Single-residue edits to a nanobody modelled against the toxin RelE

The target was the addiction module toxin RelE from an Anaerolineae bacterium, and the sequence used may represent one domain of the protein. The site combined strand residues near its N-terminus with neighbouring helical surface and adjoining loops.

Target sequence: MSYKVVLASSFKKCVKRLKKRYPRVNKDVTEVVHELVIDPTIGAVIPGGEGTRKIRVRNSDAGKGKRGGYRLIYFVSEGREPLIYLLLLYSKADQSDVTQQELSALLAEISGDLEA

Starting nanobody (VHH, 122 residues): QVQLQESGGGLVQAGDSLRLSCTTSGSSLSNYAMGWFRQAPGEEREFGASITRGGSTNYADSVKGRFTISRDNAKNTVYLQMNSLKAEDTAVYYCAASLIETIDDYDFFDYWGQGTQVTVSS

Residues were numbered sequentially along each chain, not by an antibody scheme. All structures and effects described here were predicted by computer, and none was measured. Each mutant carried one edit to the incumbent, the best design up to that point, and was compared with it. The starting nanobody, for which no reliable binding pose was obtained, was the first incumbent.

The first mutant carried L99F in the binder's CDR3, where the leucine had no contacts that could be assigned. Predicted binding was unchanged, and the edit was not kept. The placement of the nanobody remained uncertain, so little could be learned about the aromatic ring.

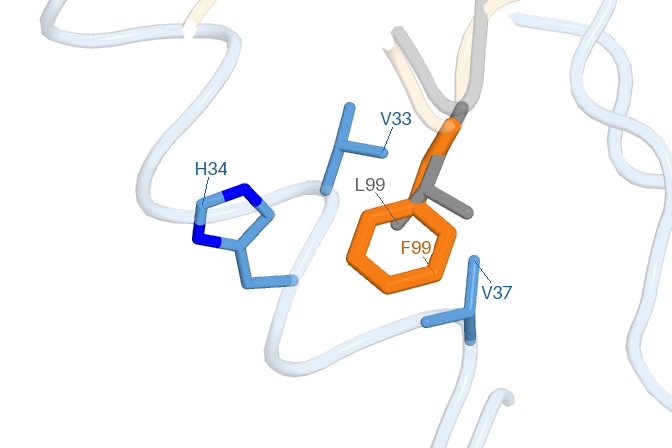
L99F near target V33, H34 and V37, with the old side chain in gray, the new one in orange and target residues in blue, as in the other close-ups. Dashes in these pictures mark polar contacts in a single prediction; the text follows the consensus of the predictions, so the two can differ.

F108I replaced a CDR3 aromatic residue, also without defined partners, with a smaller branched one. The calculation disfavored this mutant, and F108 stayed. Neither design had a dependable pose, so contacts could not explain the difference.

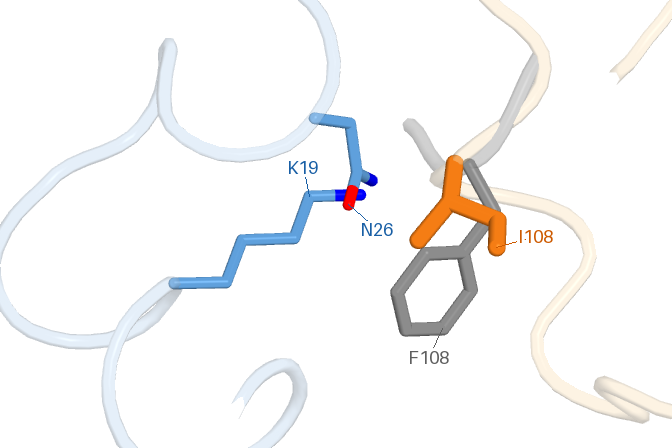
F108I with target K19 and N26, the old binder laid onto the new pose.

T102G removed the side chain of a CDR3 threonine whose contacts were likewise unknown. Predicted binding was improved, and the mutant became the incumbent. A credible pose now emerged, although G102 itself only grazed target K12. Glycine tolerates backbone angles that threonine disfavors, so it may have let the loop bring its other residues against the target.

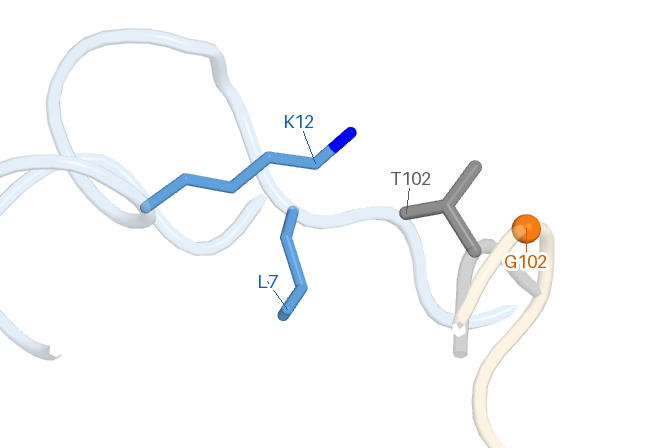
T102G with target L7 and K12.

I103L altered the adjacent CDR3 residue, an isoleucine in marginal contact with target L7. The edit was predicted to impair binding and was dropped. The pose became uncertain again. Leucine has the same volume but branches farther from the backbone, which suggested that shape mattered here even with so light a contact.

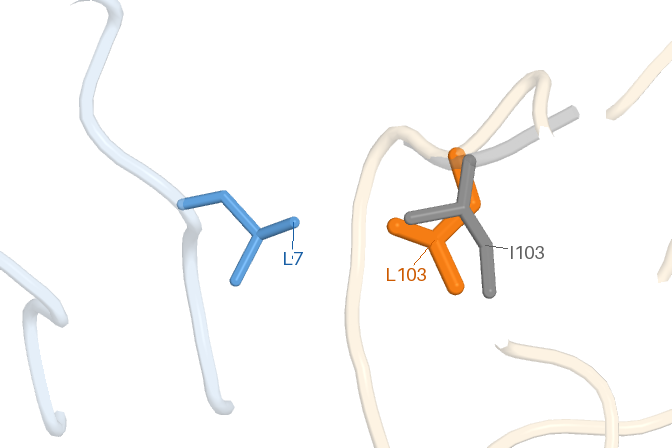
I103L with target L7.

I100L made the same exchange at a CDR3 isoleucine that lay against target V5, L7 and V33, a hydrophobic patch spanning strand and helix. Predicted binding was greatly reduced, and I100 was retained. No reliable pose survived. The patch apparently required a particular shape as well as a nonpolar side chain.

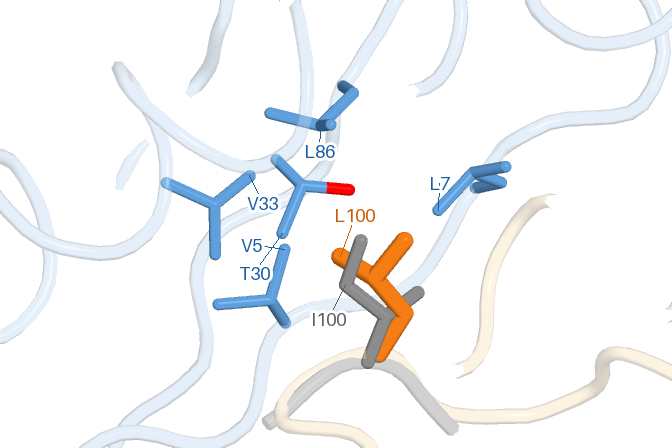
I100L with target V5, L7, T30, V33 and L86.

I100K put a long, positively charged side chain in place of the same isoleucine on V5, L7 and V33. The calculation strongly disfavored it, and the incumbent stood. The nanobody again could not be placed with confidence. Lysine lacks the branched shape of isoleucine, and burying its charge among these residues would probably be costly.

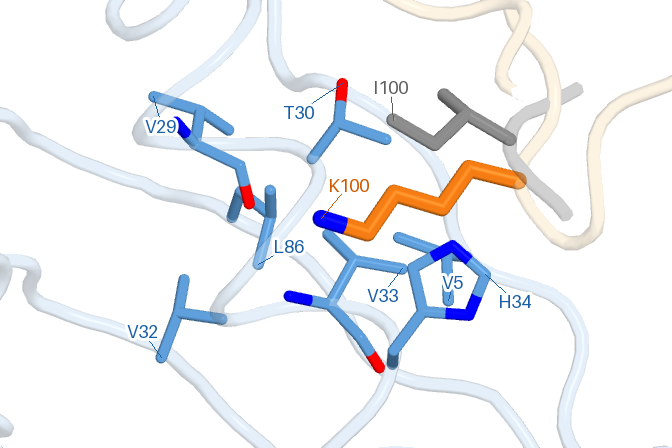
I100K laid onto the earlier design's pose, with target V5, V29, T30, V32, V33, H34 and L86.

I100V kept the branching of the isoleucine on that patch but shortened it by one carbon. This was predicted to impair binding severely, and the edit was discarded. The pose was once more unresolved. Together, the substitutions at this position suggested that both the reach and the branching of isoleucine were needed to fit between target V5, L7 and V33.

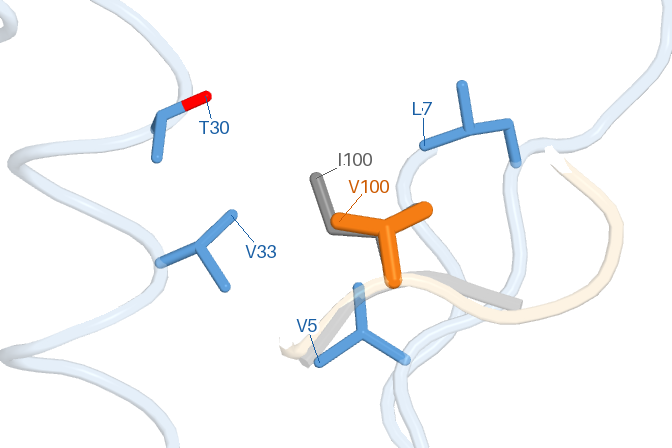
I100V with target V5, L7, T30 and V33.

L99R introduced a charge at the binder leucine that, in the incumbent, rested on target V33, H34 and V37. Predicted binding was essentially unchanged, and L99 was kept. The arginine retained contact with V37, hydrogen-bonded to target S2 and formed a backbone-to-backbone hydrogen bond with target V5, while binder D107 gained contact with target K27. These additions may have offset the lost packing on V33 and H34.

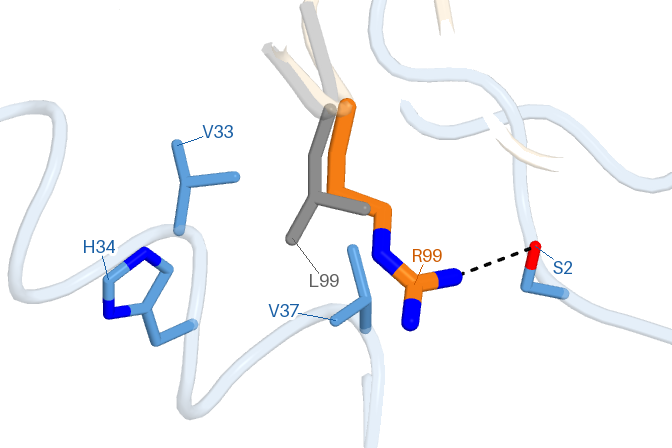
L99R with target S2, V33, H34 and V37.

F108V shrank the binder phenylalanine, which now sat against target L7, N26 and V29. Predicted binding fell sharply, and the edit was not adopted. The mutant had no trustworthy pose. Valine was probably too short to cover the surface spanned by the ring, in line with the earlier result for isoleucine.

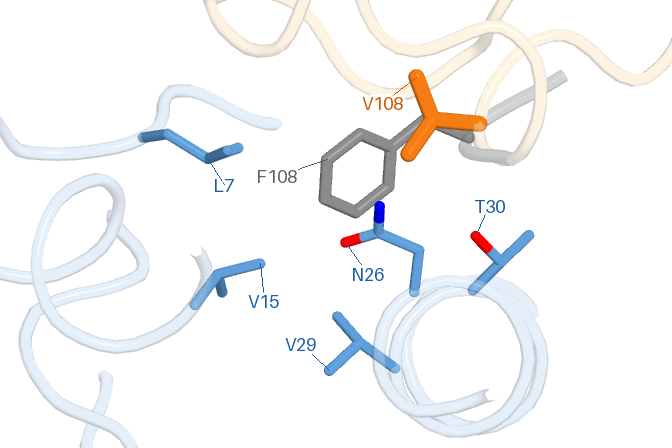
F108V with target L7, V15, N26, V29 and T30.

N31K changed a CDR1 asparagine that made no consistent contact with the target. The calculation showed no real preference, so the incumbent remained. The lysine found no lasting partner either, suggesting that this position lay outside the working interface.

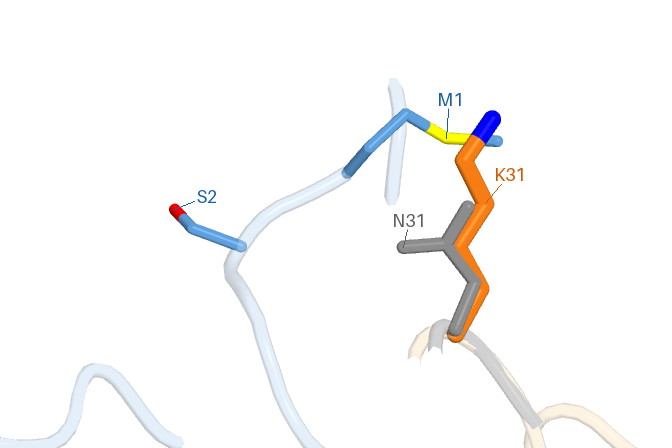
N31K with target M1 and S2.

D110S replaced a CDR3 aspartate that touched target T30 and H34 and hydrogen-bonded to H34. Predicted binding was greatly improved, and this mutant, carrying T102G as well, became the incumbent. Serine kept the hydrogen bond to H34 without the packing contacts. Elsewhere, binder D107 lost its salt bridge to target K19 and came to rest on target K27. A small, neutral side chain may have allowed the loop to settle against the helix without partly burying a carboxylate. The new K27 contact was unlikely to be the whole explanation, since it had also appeared with L99R.

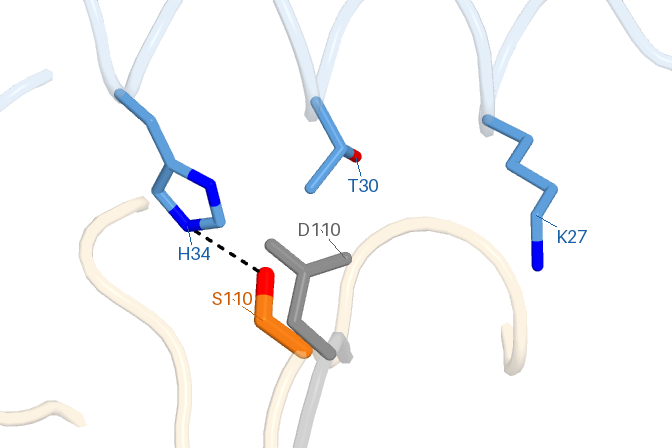
D110S with target K27, T30 and H34.

F108N placed a small polar amide at the position of the ring that covered target L7, N26 and V29. The mutant was heavily disfavored by the calculation and was set aside. Its pose could not be established. Neither smaller aliphatic residues nor a polar one had substituted for phenylalanine, which pointed to a need for a broad nonpolar face.

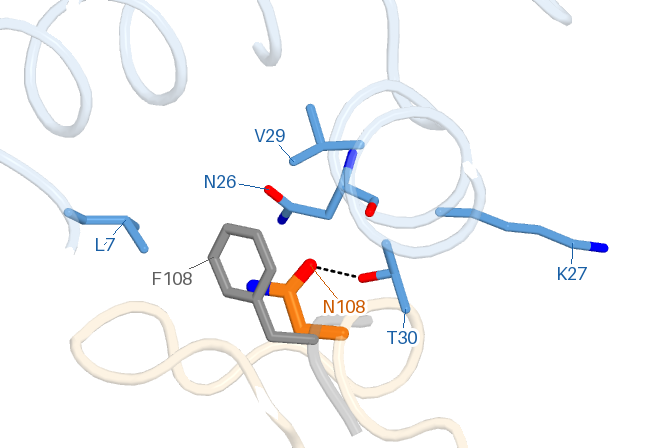
F108N with target L7, N26, K27, V29 and T30.

S110Q lengthened the binder side chain that hydrogen-bonded to target H34, while keeping it neutral and polar. Predicted binding was much reduced, and S110 stayed. Glutamine lay against target T30 and no longer made the hydrogen bond. Neutrality alone was therefore insufficient. Both aspartate and glutamine had pressed on T30 and fared worse than serine, consistent with limited room at this position.

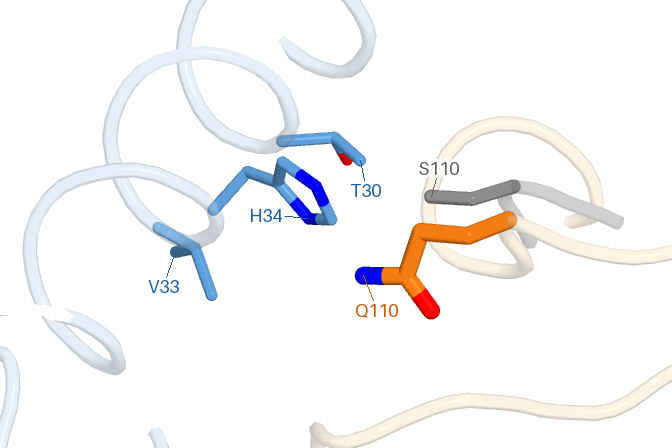
S110Q with target T30, V33 and H34.

R53I exchanged a CDR2 arginine that lay alongside target K4 for a shorter, nonpolar residue. The edit was predicted to impair binding and was not carried forward. Isoleucine still touched K4, so the contacts did not account for the loss. Removing a positive charge next to the lysine brought no net benefit, and a long side chain with a polar tip may simply have suited this spot better.

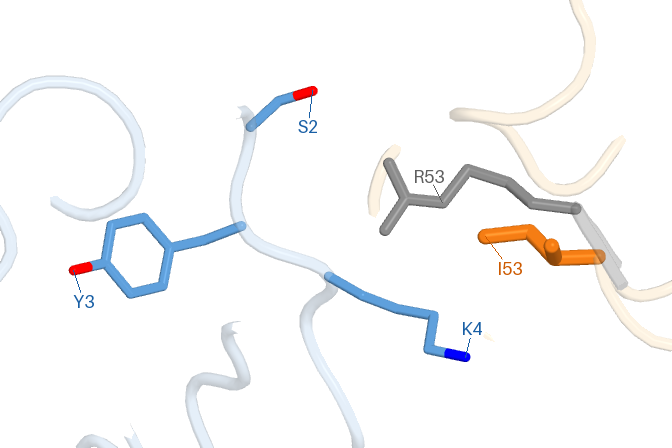
R53I with target S2, Y3 and K4.

Y111K replaced a CDR3 tyrosine that only brushed target H34. The calculation disfavored the mutant, leaving the incumbent in place. Lysine made no persistent contact with the target. The ring may have contributed through its light contact with the histidine or by supporting the base of the loop.

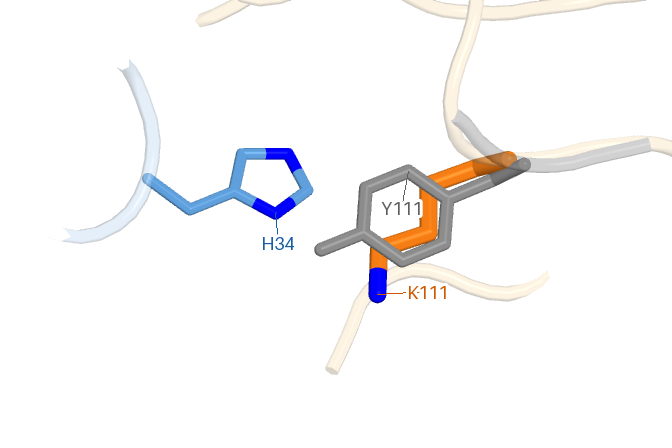
Y111K with target H34.

I103V trimmed one carbon from the binder isoleucine at the fringe of target L7. Predicted binding was improved, and the edit joined T102G and D110S in the incumbent. Although smaller, valine made fuller contact with L7. It kept the branching near the backbone that leucine had lacked, and its compact shape may have let the loop approach more closely.

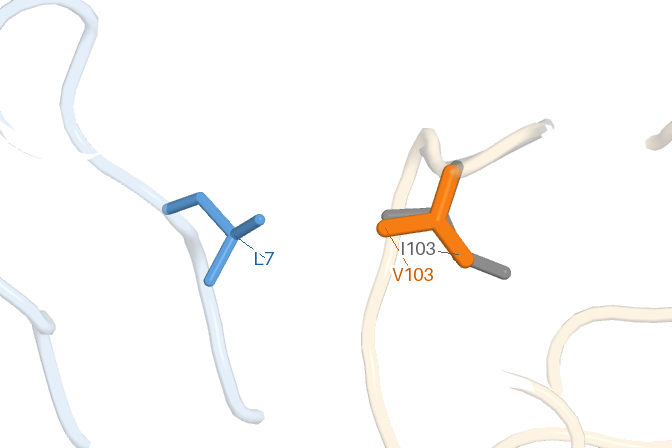
I103V with target L7.

V103W put a large aromatic residue in place of that valine on target L7. This was predicted to impair binding substantially, and V103 was retained. Tryptophan touched L7 and extended to target K12, V15 and K16, but binder L99 lost contact with target V33 and binder I100 with target V5. The bulky ring probably displaced the loop, gaining peripheral contacts at the expense of the central hydrophobic patch.

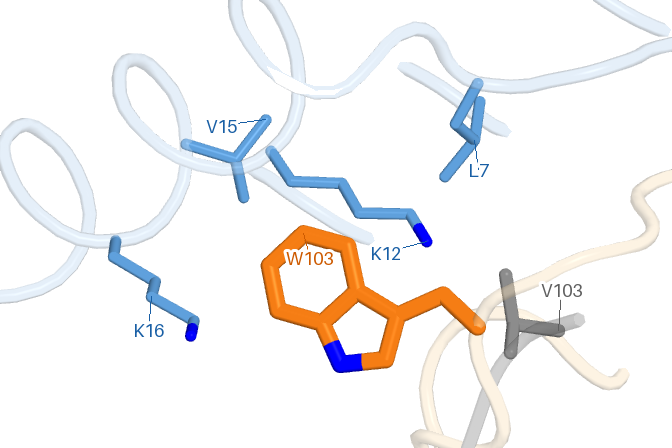
V103W with target L7, K12, V15 and K16.

Y111F removed the hydroxyl from the binder tyrosine, which in the current incumbent lay fully against target H34. Predicted binding was about the same, and Y111 was kept. Phenylalanine made the same contact. Taken with the lysine result, this suggested that the ring was useful and the hydroxyl dispensable.

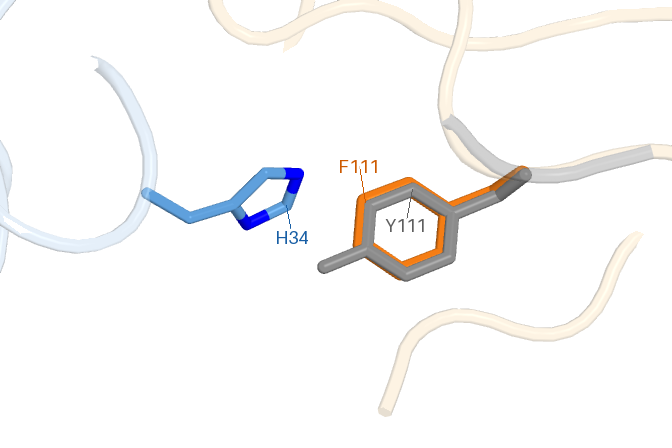
Y111F with target H34.

The best design overall carried T102G, I103V and D110S, all in CDR3. Its predicted binding was greatly improved over the start, and its interface was modelled with confidence.

Final nanobody: QVQLQESGGGLVQAGDSLRLSCTTSGSSLSNYAMGWFRQAPGEEREFGASITRGGSTNYADSVKGRFTISRDNAKNTVYLQMNSLKAEDTAVYYCAASLIEGVDDYDFFSYWGQGTQVTVSS

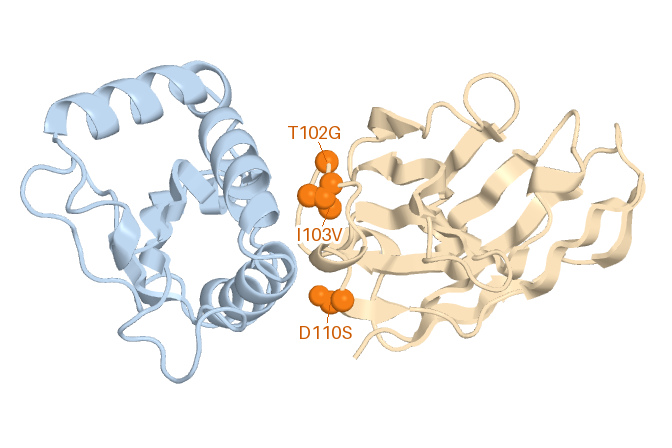
The final complex, with the target in pale blue, the binder in pale orange and the side chains that differ from the start as orange spheres.

Overall, the predictions favored a binder whose CDR3 fitted closely over the nonpolar surface formed by target V5, L7, V29 and V33. Binder I100 and F108 carried this part of the interface, and every replacement tried was disfavored: position 100 called for isoleucine specifically, and position 108 for a large aromatic ring. Next to them, the calculation favored glycine at 102, probably for backbone freedom, and a compact valine at 103 against target L7. At target H34, it favored a small, neutral hydrogen-bonding serine at binder position 110 and an aromatic ring, tyrosine or phenylalanine, at 111. Arginine was preferred to isoleucine at binder position 53 beside target K4, whereas position 99 accepted leucine or arginine and position 31 asparagine or lysine.

Polar contacts completed the final model, although the residues making them were never edited. Binder E101 formed a backbone hydrogen bond with the target strand at V5. Binder D105 made a salt bridge to target K19 and a hydrogen bond to N26, and binder D107 lay against target N26 and K27, with a backbone hydrogen bond to T30. The predictions argued against reshaping or charging position 100, shrinking 108, placing aspartate or glutamine at 110, and removing the ring at 111. They also disfavored leucine or tryptophan at 103, where added contacts from a bulky ring did not make up for lost packing at the centre of the site.